# Substitutions in a minibinder against a DUF4174 protein

The target is a DUF4174 domain-containing protein from Thalassobaculum.

Target sequence: MNRRKILTLAGAGLVALAARPAQAGLLDKYRWKRRLLLVFAPVKPHPNLVVQRQRLKDAAAGLKEREVTIIEVVQDSVFVDGKLAIELNAKNLRKEFDTTIVEFNVVLIGKDGGEKLRRDEAVQVEELFKTIDAMPMRQQEMRQRGQKT

Starting binder sequence: QRDFDFDDAKLLSVEVYPGKGPDNYIVIARFEKANGDIRYIVIKKDGKKQTTKYFTPEEYKNLKFKPEYARYIR

Predicted complex (target, then binder):
Amino acid sequence: MNRRKILTLAGAGLVALAARPAQAGLLDKYRWKRRLLLVFAPVKPHPNLVVQRQRLKDAAAGLKEREVTIIEVVQDSVFVDGKLAIELNAKNLRKEFDTTIVEFNVVLIGKDGGEKLRRDEAVQVEELFKTIDAMPMRQQEMRQRGQKT
Amino acid sequence: QRDFDFDDAKLLSVEVYPGKGPDNYIVIARFEKANGDIRYIVIKKDGKKQTTKYFTPEEYKNLKFKPEYARYIR
């Protein structure tokens, strides 16, 4: 209800319980295969980008176990797991995920394509893992691999 | 309603001025709009507080004299 809109939804009783779905298109190939961690930054030396990169590097094994693909959008460049991805457009990704070229954002997208977490500062990896590990699909994955603790 | 149309602007420069720790910094972005106008977008993070302000070149030239910006801009 962010502006005048003809809203046909019954707002009463409808809880905003579902994560906002990621917009279709640019990242559809990851749907049902990978979790996405999108990191948007205006510049390489942005303090939150520097901190976020170090935290992610330090937690690489846990991110791999949780099947997370890291997508960094920095100025006009997009990197997928650290490699330049010329097929992805930074401006279009910012539009898709509701951010701007001057903002820092971290966005976690589940395998279902839904937005699960959004922050405007670097996120602790423990918070990311807690969010992922609470997802039903993640819990099923852990049972299938025999991980009980 | 957006305060600035990023689709109709060319990024000319962007710089970060860090303070102490990762929660204190200023990002200054300079844009040229399609009509040739220059605009500065300044994002200031000061602890938990983050603000975004838009400046004309005239307004921008005076920022280094304002206390809330002077501690970051040298």

Every structure and every effect on binding described here comes from computation, not from experiment.

## Variant 1

Q: The binder's Phe31, on strand 2, rests against target Ile101 and Val102. Should I expect Phe31Trp to leave binding intact, or change it?

A: Predicted binding changes greatly, for the worse. No reliable pose emerges, so the new contacts are unknown. The larger indole ring may not fit against this hydrophobic loop. The starting sequence remains the working design.

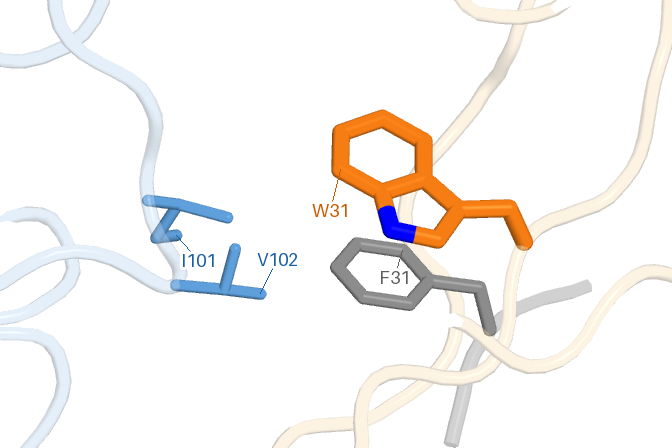
Phe31Trp beside target Ile101 and Val102, with the old side chain in gray, the new one in orange and target residues in blue. In every panel, a dashed line is a polar contact in that particular model; some don't hold up in repeat predictions, and the text doesn't count them.

## Variant 2

Q: Gln50, on binder strand 4, only grazes target Asp120. Does the Gln50Arg variant gain or lose affinity compared with the working design?

A: It gains predicted affinity. Arg50 lightly touches target Glu103 and Asp120, so a positive charge near these acids may help, although such faint contacts are an incomplete explanation. Elsewhere, target His46 gains packing from binder Val16 and loses its hydrogen bond with binder Tyr25. Gln50Arg is carried forward.

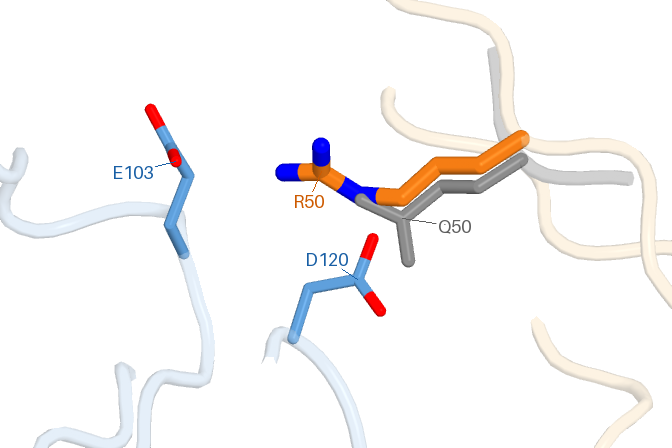
Gln50Arg with target Glu103 and Asp120.

## Variant 3

Q: Binder Val27, on strand 2, sits against target Pro42, while binder Arg50 skims target Glu103 and Asp120. What verdict would you give Val27Ile + Arg50Gln?

A: Strongly unfavourable; predicted binding falls steeply, and the binder cannot be placed with confidence. Restoring Gln50 undoes the earlier gain, but the size of the fall suggests that Ile27 also hurts, perhaps because there is little room for an extra carbon.

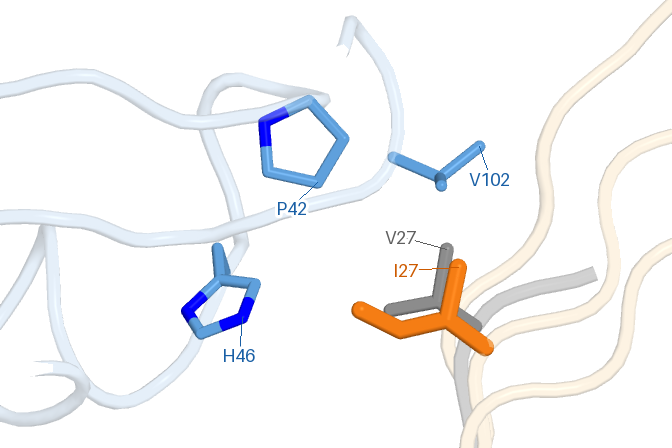
Val27Ile with target Pro42, His46 and Val102.

## Variant 4

Q: Leu11, on binder strand 1, leans on target Ile101, and Ile41, on binder strand 3, just reaches target Val102. Does Leu11Tyr + Ile41Met raise binding?

A: It doesn't; it lowers predicted binding. Tyr11 keeps the Ile101 contact and adds packing and a hydrogen bond with target Asp76. Met41 and binder Val27 settle against target Val102, which binder Phe6 leaves. The added contacts do not explain the loss, and neither substitution can be singled out.

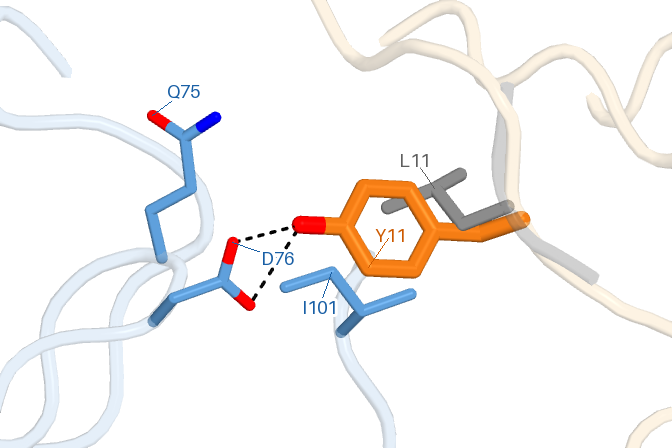
Leu11Tyr with target Gln75, Asp76 and Ile101, the old binder overlaid on the new pose.

## Variant 5

Q: Phe6, in a binder loop, lies against target Thr100, Ile101 and Val102. Phe65, in the binder's helix, has no lasting target contact. Should I expect Phe6Pro + Phe65Tyr to leave binding intact, or change it?

A: Expect a change for the worse. Neither new residue holds a target contact, and binder Asp7 trades its salt bridge with target Lys95 for packing against target Lys91. Proline's constrained backbone may reshape the loop, though an effect of Tyr65 cannot be excluded.

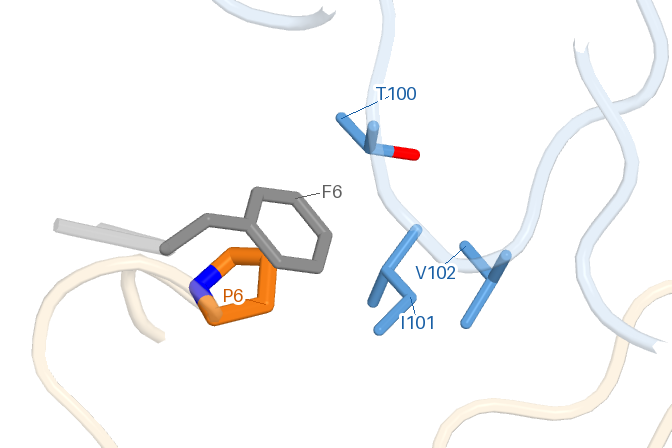
Phe6Pro with target Thr100, Ile101 and Val102.

## Variant 6

Q: Ile43, on binder strand 3, contacts target Val102, while the binder's terminal Arg74 makes no steady contact. Does Ile43Arg + Arg74Gln gain or lose affinity compared with the working design?

A: It gains a great deal of predicted affinity. Arg43 lies along both Val102 and Glu103 of the target, and the pose shifts. Binder Val27 and Ile41 close in on Val102, binder Tyr25 regains its hydrogen bond to target His46, and binder Phe6 leaves target residues 100 to 102.

Arginine plausibly suits this spot because its aliphatic stem can cover a valine while its charge sits near an acid. That makes it the likelier cause, although the two substitutions are not tested separately. Both join Gln50Arg in the working design.

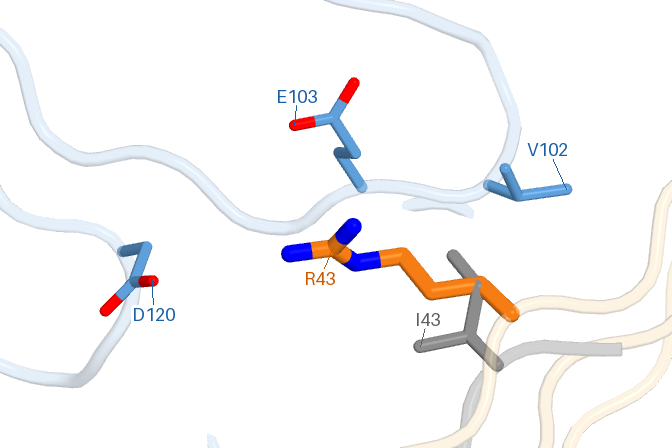
Ile43Arg with target Val102, Glu103 and Asp120.

## Variant 7

Q: Binder Leu11 touches target Ile101, and binder Arg50 now forms a salt bridge with target Asp120. What verdict would you give Leu11Ser + Arg50Glu?

A: Strongly unfavourable; modelled binding drops sharply. Ser11 has no stable target contact, and Glu50 puts a negative charge beside Asp120. Binder Leu12 picks up Ile101, while binder Tyr25 loses its hydrogen bond to target His46. Charge repulsion and the loss of leucine's bulk could both contribute.

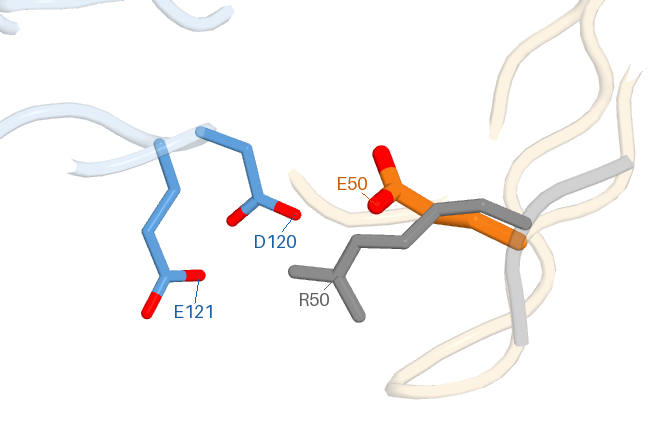
Arg50Glu with target Asp120 and Glu121.

## Variant 8

Q: Tyr25, on binder strand 2, packs against target His46 and Pro47 and hydrogen-bonds to the histidine. Lys45, on binder strand 3, forms a salt bridge with target Glu121. Does Tyr25Arg + Lys45Arg raise binding?

A: It doesn't; predicted binding is far lower, with no dependable pose to inspect. Losing the aromatic ring seems the more disruptive change, since position 45 stays positive, but the pair leaves that unresolved.

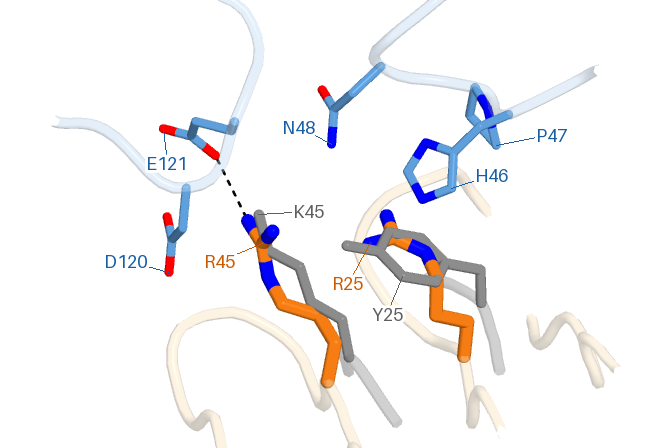
Tyr25Arg + Lys45Arg with target His46, Pro47, Asn48, Asp120 and Glu121.

## Variant 9

Q: Binder Arg43 stretches across target Val102 and Glu103. Should I expect Arg43His to leave binding intact, or change it?

A: The computed change is for the worse. His43 still meets Val102 but no longer packs against Glu103, and the backbone of binder Phe6 gains a hydrogen bond to target Lys91. Histidine is shorter and mostly uncharged, so this single substitution suggests that arginine's reach, its charge or both matter here.

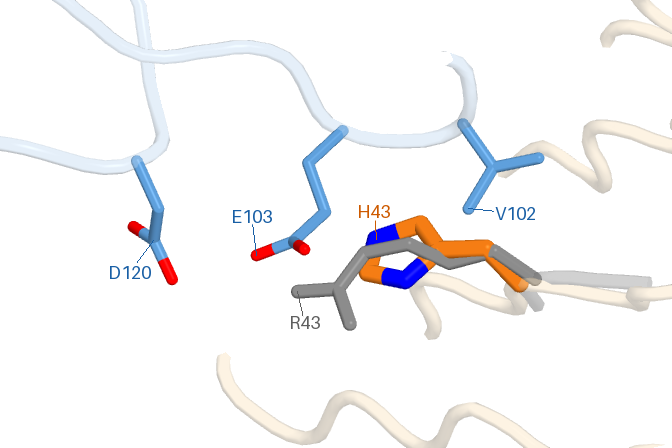
Arg43His with target Val102, Glu103 and Asp120.

## Variant 10

Q: Binder Tyr25 covers target His46 and Pro47, with a hydrogen bond to His46. Does Tyr25Gln gain or lose affinity compared with the working design?

A: It loses predicted affinity. Gln25 only brushes target His46, Pro47 and Asn48. Binder Lys45 also exchanges its salt bridge with target Glu121 for hydrogen bonds to target Asn48 and the backbone of target Asp120. Glutamine can hydrogen-bond, but it probably cannot replace the broad, flat surface that tyrosine offers the two target rings.

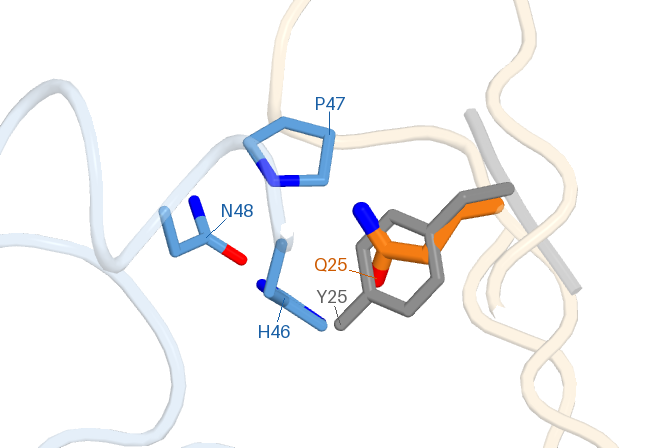
Tyr25Gln with target His46, Pro47 and Asn48.

## Variant 11

Q: Binder Leu11 makes a hydrophobic contact with target Ile101. What verdict would you give Leu11Ile?

A: Unfavourable; predicted binding goes down. Ile11 scarcely reaches Ile101, and the pose shifts, separating binder Phe31 from target Ile101 and binder Val14 from target Gln75. The two side chains are the same size, so shape is the likely issue: isoleucine branches closer to the backbone.

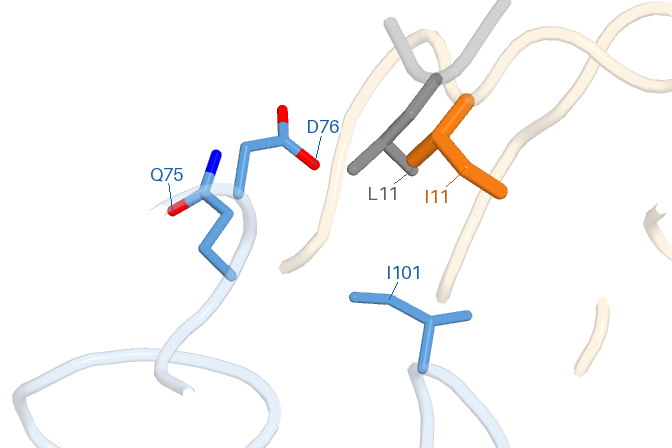
Leu11Ile with target Gln75, Asp76 and Ile101.

## Variant 12

Q: On binder strand 4, Arg50 pairs with the charge of target Asp120, and Thr52 lightly touches target Val102. Does Arg50Asn + Thr52Asn raise binding?

A: It doesn't; it lowers computed binding. Asn50 hydrogen-bonds to Asp120, Asn52 grazes target Glu103, and binder Lys45 moves its salt bridge from target Glu121 to Asp120. The cost could lie in these rearranged charges or in the strand itself, since asparagine favours strands less than threonine does. Neither substitution is isolated.

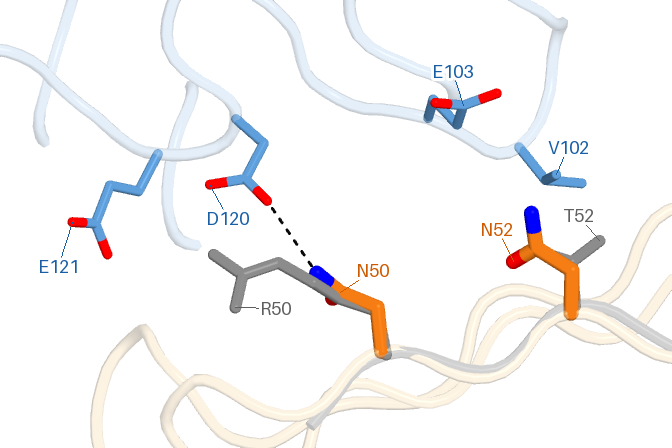
Arg50Asn + Thr52Asn with target Val102, Glu103, Asp120 and Glu121.

## Variant 13

Q: In the working design, binder Arg50 holds its salt bridge with target Asp120. Should I expect Arg50Pro to leave binding intact, or change it?

A: It leaves predicted binding about intact. Pro50 hardly touches Asp120, and binder Tyr25 loses its hydrogen bond to target His46, but binder Arg2 gains packing and a salt bridge with target Asp98. That new pair may compensate, or the Arg50 bridge may simply add little in this pose. The working design keeps Arg50.

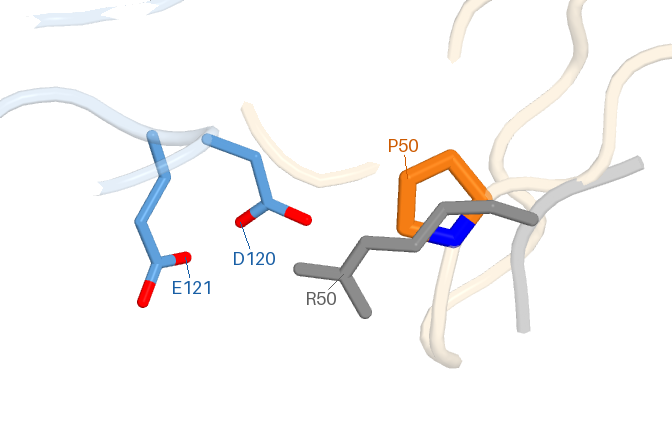
Arg50Pro with target Asp120 and Glu121.

## Variant 14

Q: Pro22, in a binder loop, makes a backbone hydrogen bond to target Asn48. Does Pro22Ala gain or lose affinity compared with the working design?

A: Neither; predicted affinity is roughly conserved. Ala22 keeps the hydrogen bond and rests against target Pro47, while binder Asp7 adds packing with target Lys95. A bond made through the backbone presumably has little need of the proline ring. The substitution is not carried forward.

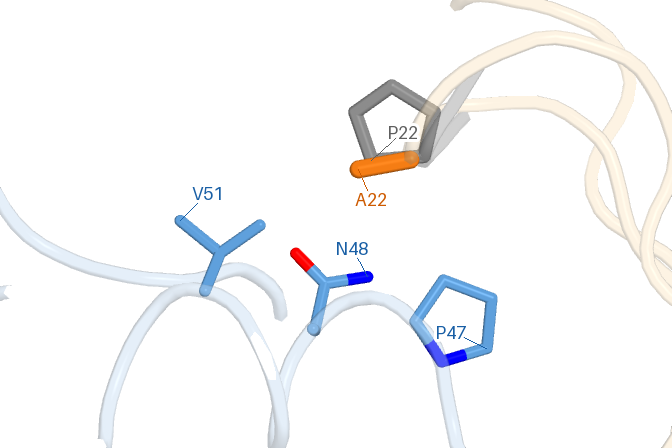
Pro22Ala with target Pro47, Asn48 and Val51.

## Variant 15

Q: Pro18, on binder strand 1, makes only glancing contact with target Pro47. What verdict would you give Pro18Met?

A: Unfavourable; modelled binding goes down. Met18 packs against Pro47 and binder Phe6 gains a backbone hydrogen bond to target Lys91, but binder Val16 comes away from target His46. The longer side chain may disturb the neighbouring fit, or proline's rigidity may help to hold the strand in place.

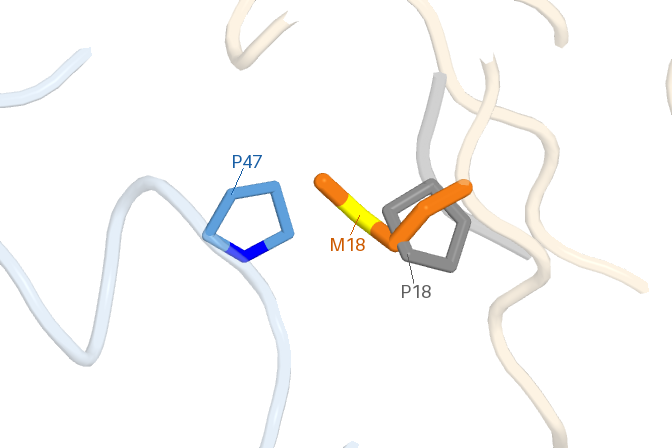
Pro18Met with target Pro47.

## Variant 16

Q: Binder Val27 touches target Pro42 and Val102, and binder Arg43 spans target Val102 and Glu103. Does Val27Gln + Arg43Lys raise binding?

A: It doesn't; it greatly lowers predicted binding. Gln27 stays against Pro42 and hydrogen-bonds to the backbone of Val102, while Lys43 packs against Val102 alone. In the shifted pose, binder Asp7, Val14 and Val16 lose contacts with target Lys91, Gln75 and Pro45, respectively. Binder Phe6 returns to target Thr100 and Val102, and Val16 meets target Pro47.

A longer, polar residue probably fits poorly in valine's hydrophobic site, and lysine may be an imperfect stand-in for arginine. Their shares of the loss are unknown.

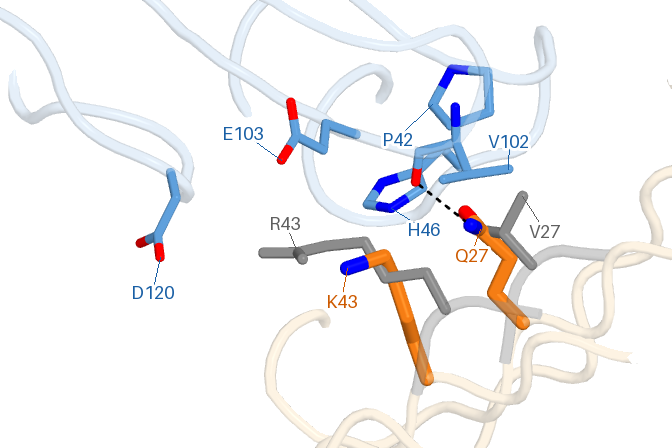
Val27Gln + Arg43Lys with target Pro42, His46, Val102, Glu103 and Asp120.

## Variant 17

Q: Val16, on binder strand 1, nestles against target Val43, Pro45 and His46. Should I expect Val16Leu to leave binding intact, or change it?

A: Expect it to change for the worse. Leu16 retains these partners and adds target Pro47, and binder Phe6 gains a backbone hydrogen bond to target Lys91. The contacts do not account for the decline, though valine's compact shape and preference for strands may matter.

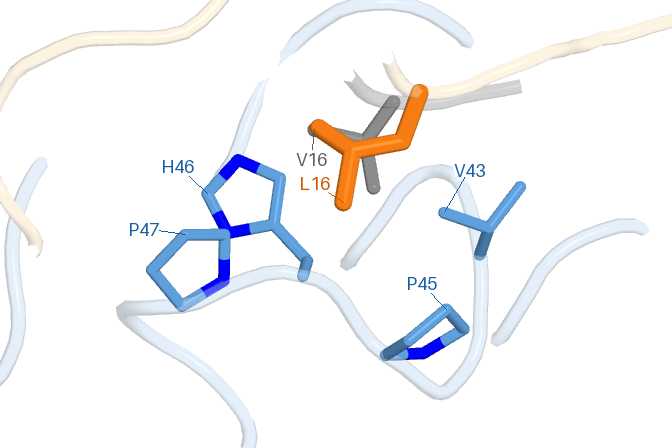
Val16Leu with target Val43, Pro45, His46 and Pro47.

## Variant 18

Q: Binder Val27 sits against the hydrophobic side chains of target Pro42 and Val102. Does Val27Leu gain or lose affinity compared with the working design?

A: It loses predicted affinity. Leu27 touches the same partners, but the pose shifts: binder Ile41 leaves target Val102, binder Arg43 leaves target Glu103, and binder Phe6 settles back onto target residues 100 to 102. Extra bulk seems to push strand 3 off its contacts, which fits the poor showing of the variants with isoleucine or glutamine at position 27.

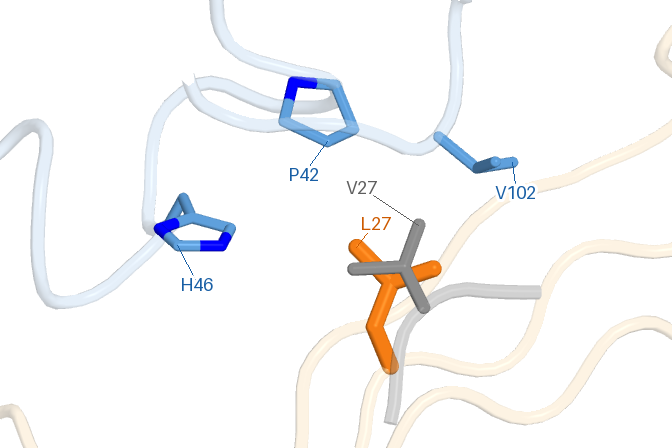
Val27Leu with target Pro42, His46 and Val102.

## The final design and what the target wants

The best design carries Ile43Arg + Gln50Arg + Arg74Gln. It is predicted to bind far better than the starting design, and its interface is modelled with confidence.

Final binder sequence: QRDFDFDDAKLLSVEVYPGKGPDNYIVIARFEKANGDIRYIVRKKDGKKRTTKYFTPEEYKNLKFKPEYARYIQ

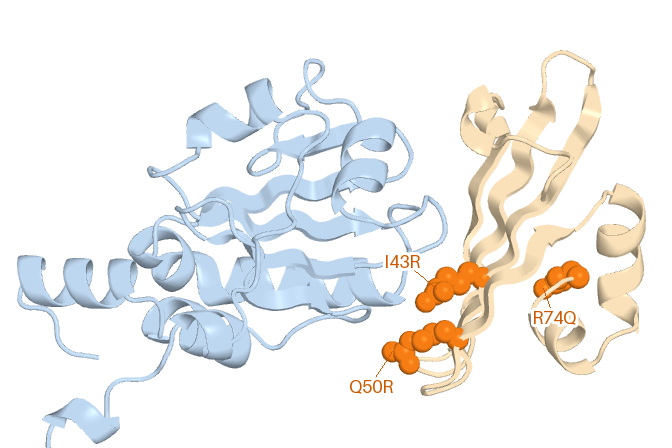
The whole final complex, with the target in pale blue, the binder in pale orange and the side chains that differ from the start as orange spheres.

The predictions favour a closely fitted hydrophobic face on the binder's strands. Binder Val14 and Val16 cover the target loop from Pro42 to His46, and binder Val27 links target Pro42 with Val102. Binder Leu11 and Phe31 meet target Ile101, while binder Ile41 meets target Val102. Among the residues tried, the preferences are compact valine at binder positions 16 and 27, leucine at 11 and phenylalanine at 31. At 25, tyrosine offers both a ring and a hydrogen bond to target His46.

Beside this face, the predictions favour positive charge toward the target's acidic Glu103, Asp120 and Glu121. Binder Arg43 has the strongest support. Binder Lys45 pairs with Glu121 but is never changed alone. Arginine beats glutamine at binder position 50, yet proline later does about as well, so that salt bridge appears dispensable. Binder position 22, which bonds through its backbone, accepts proline or alanine.

The predictions argue against enlarging binder residues 16, 18, 27 or 31, removing the ring at 25 or shortening 43. A negative charge beside target Asp120 is also suspect, though it is tested only in a pair. Added contacts alone are a poor guide, since several variants gain them and still lose predicted affinity.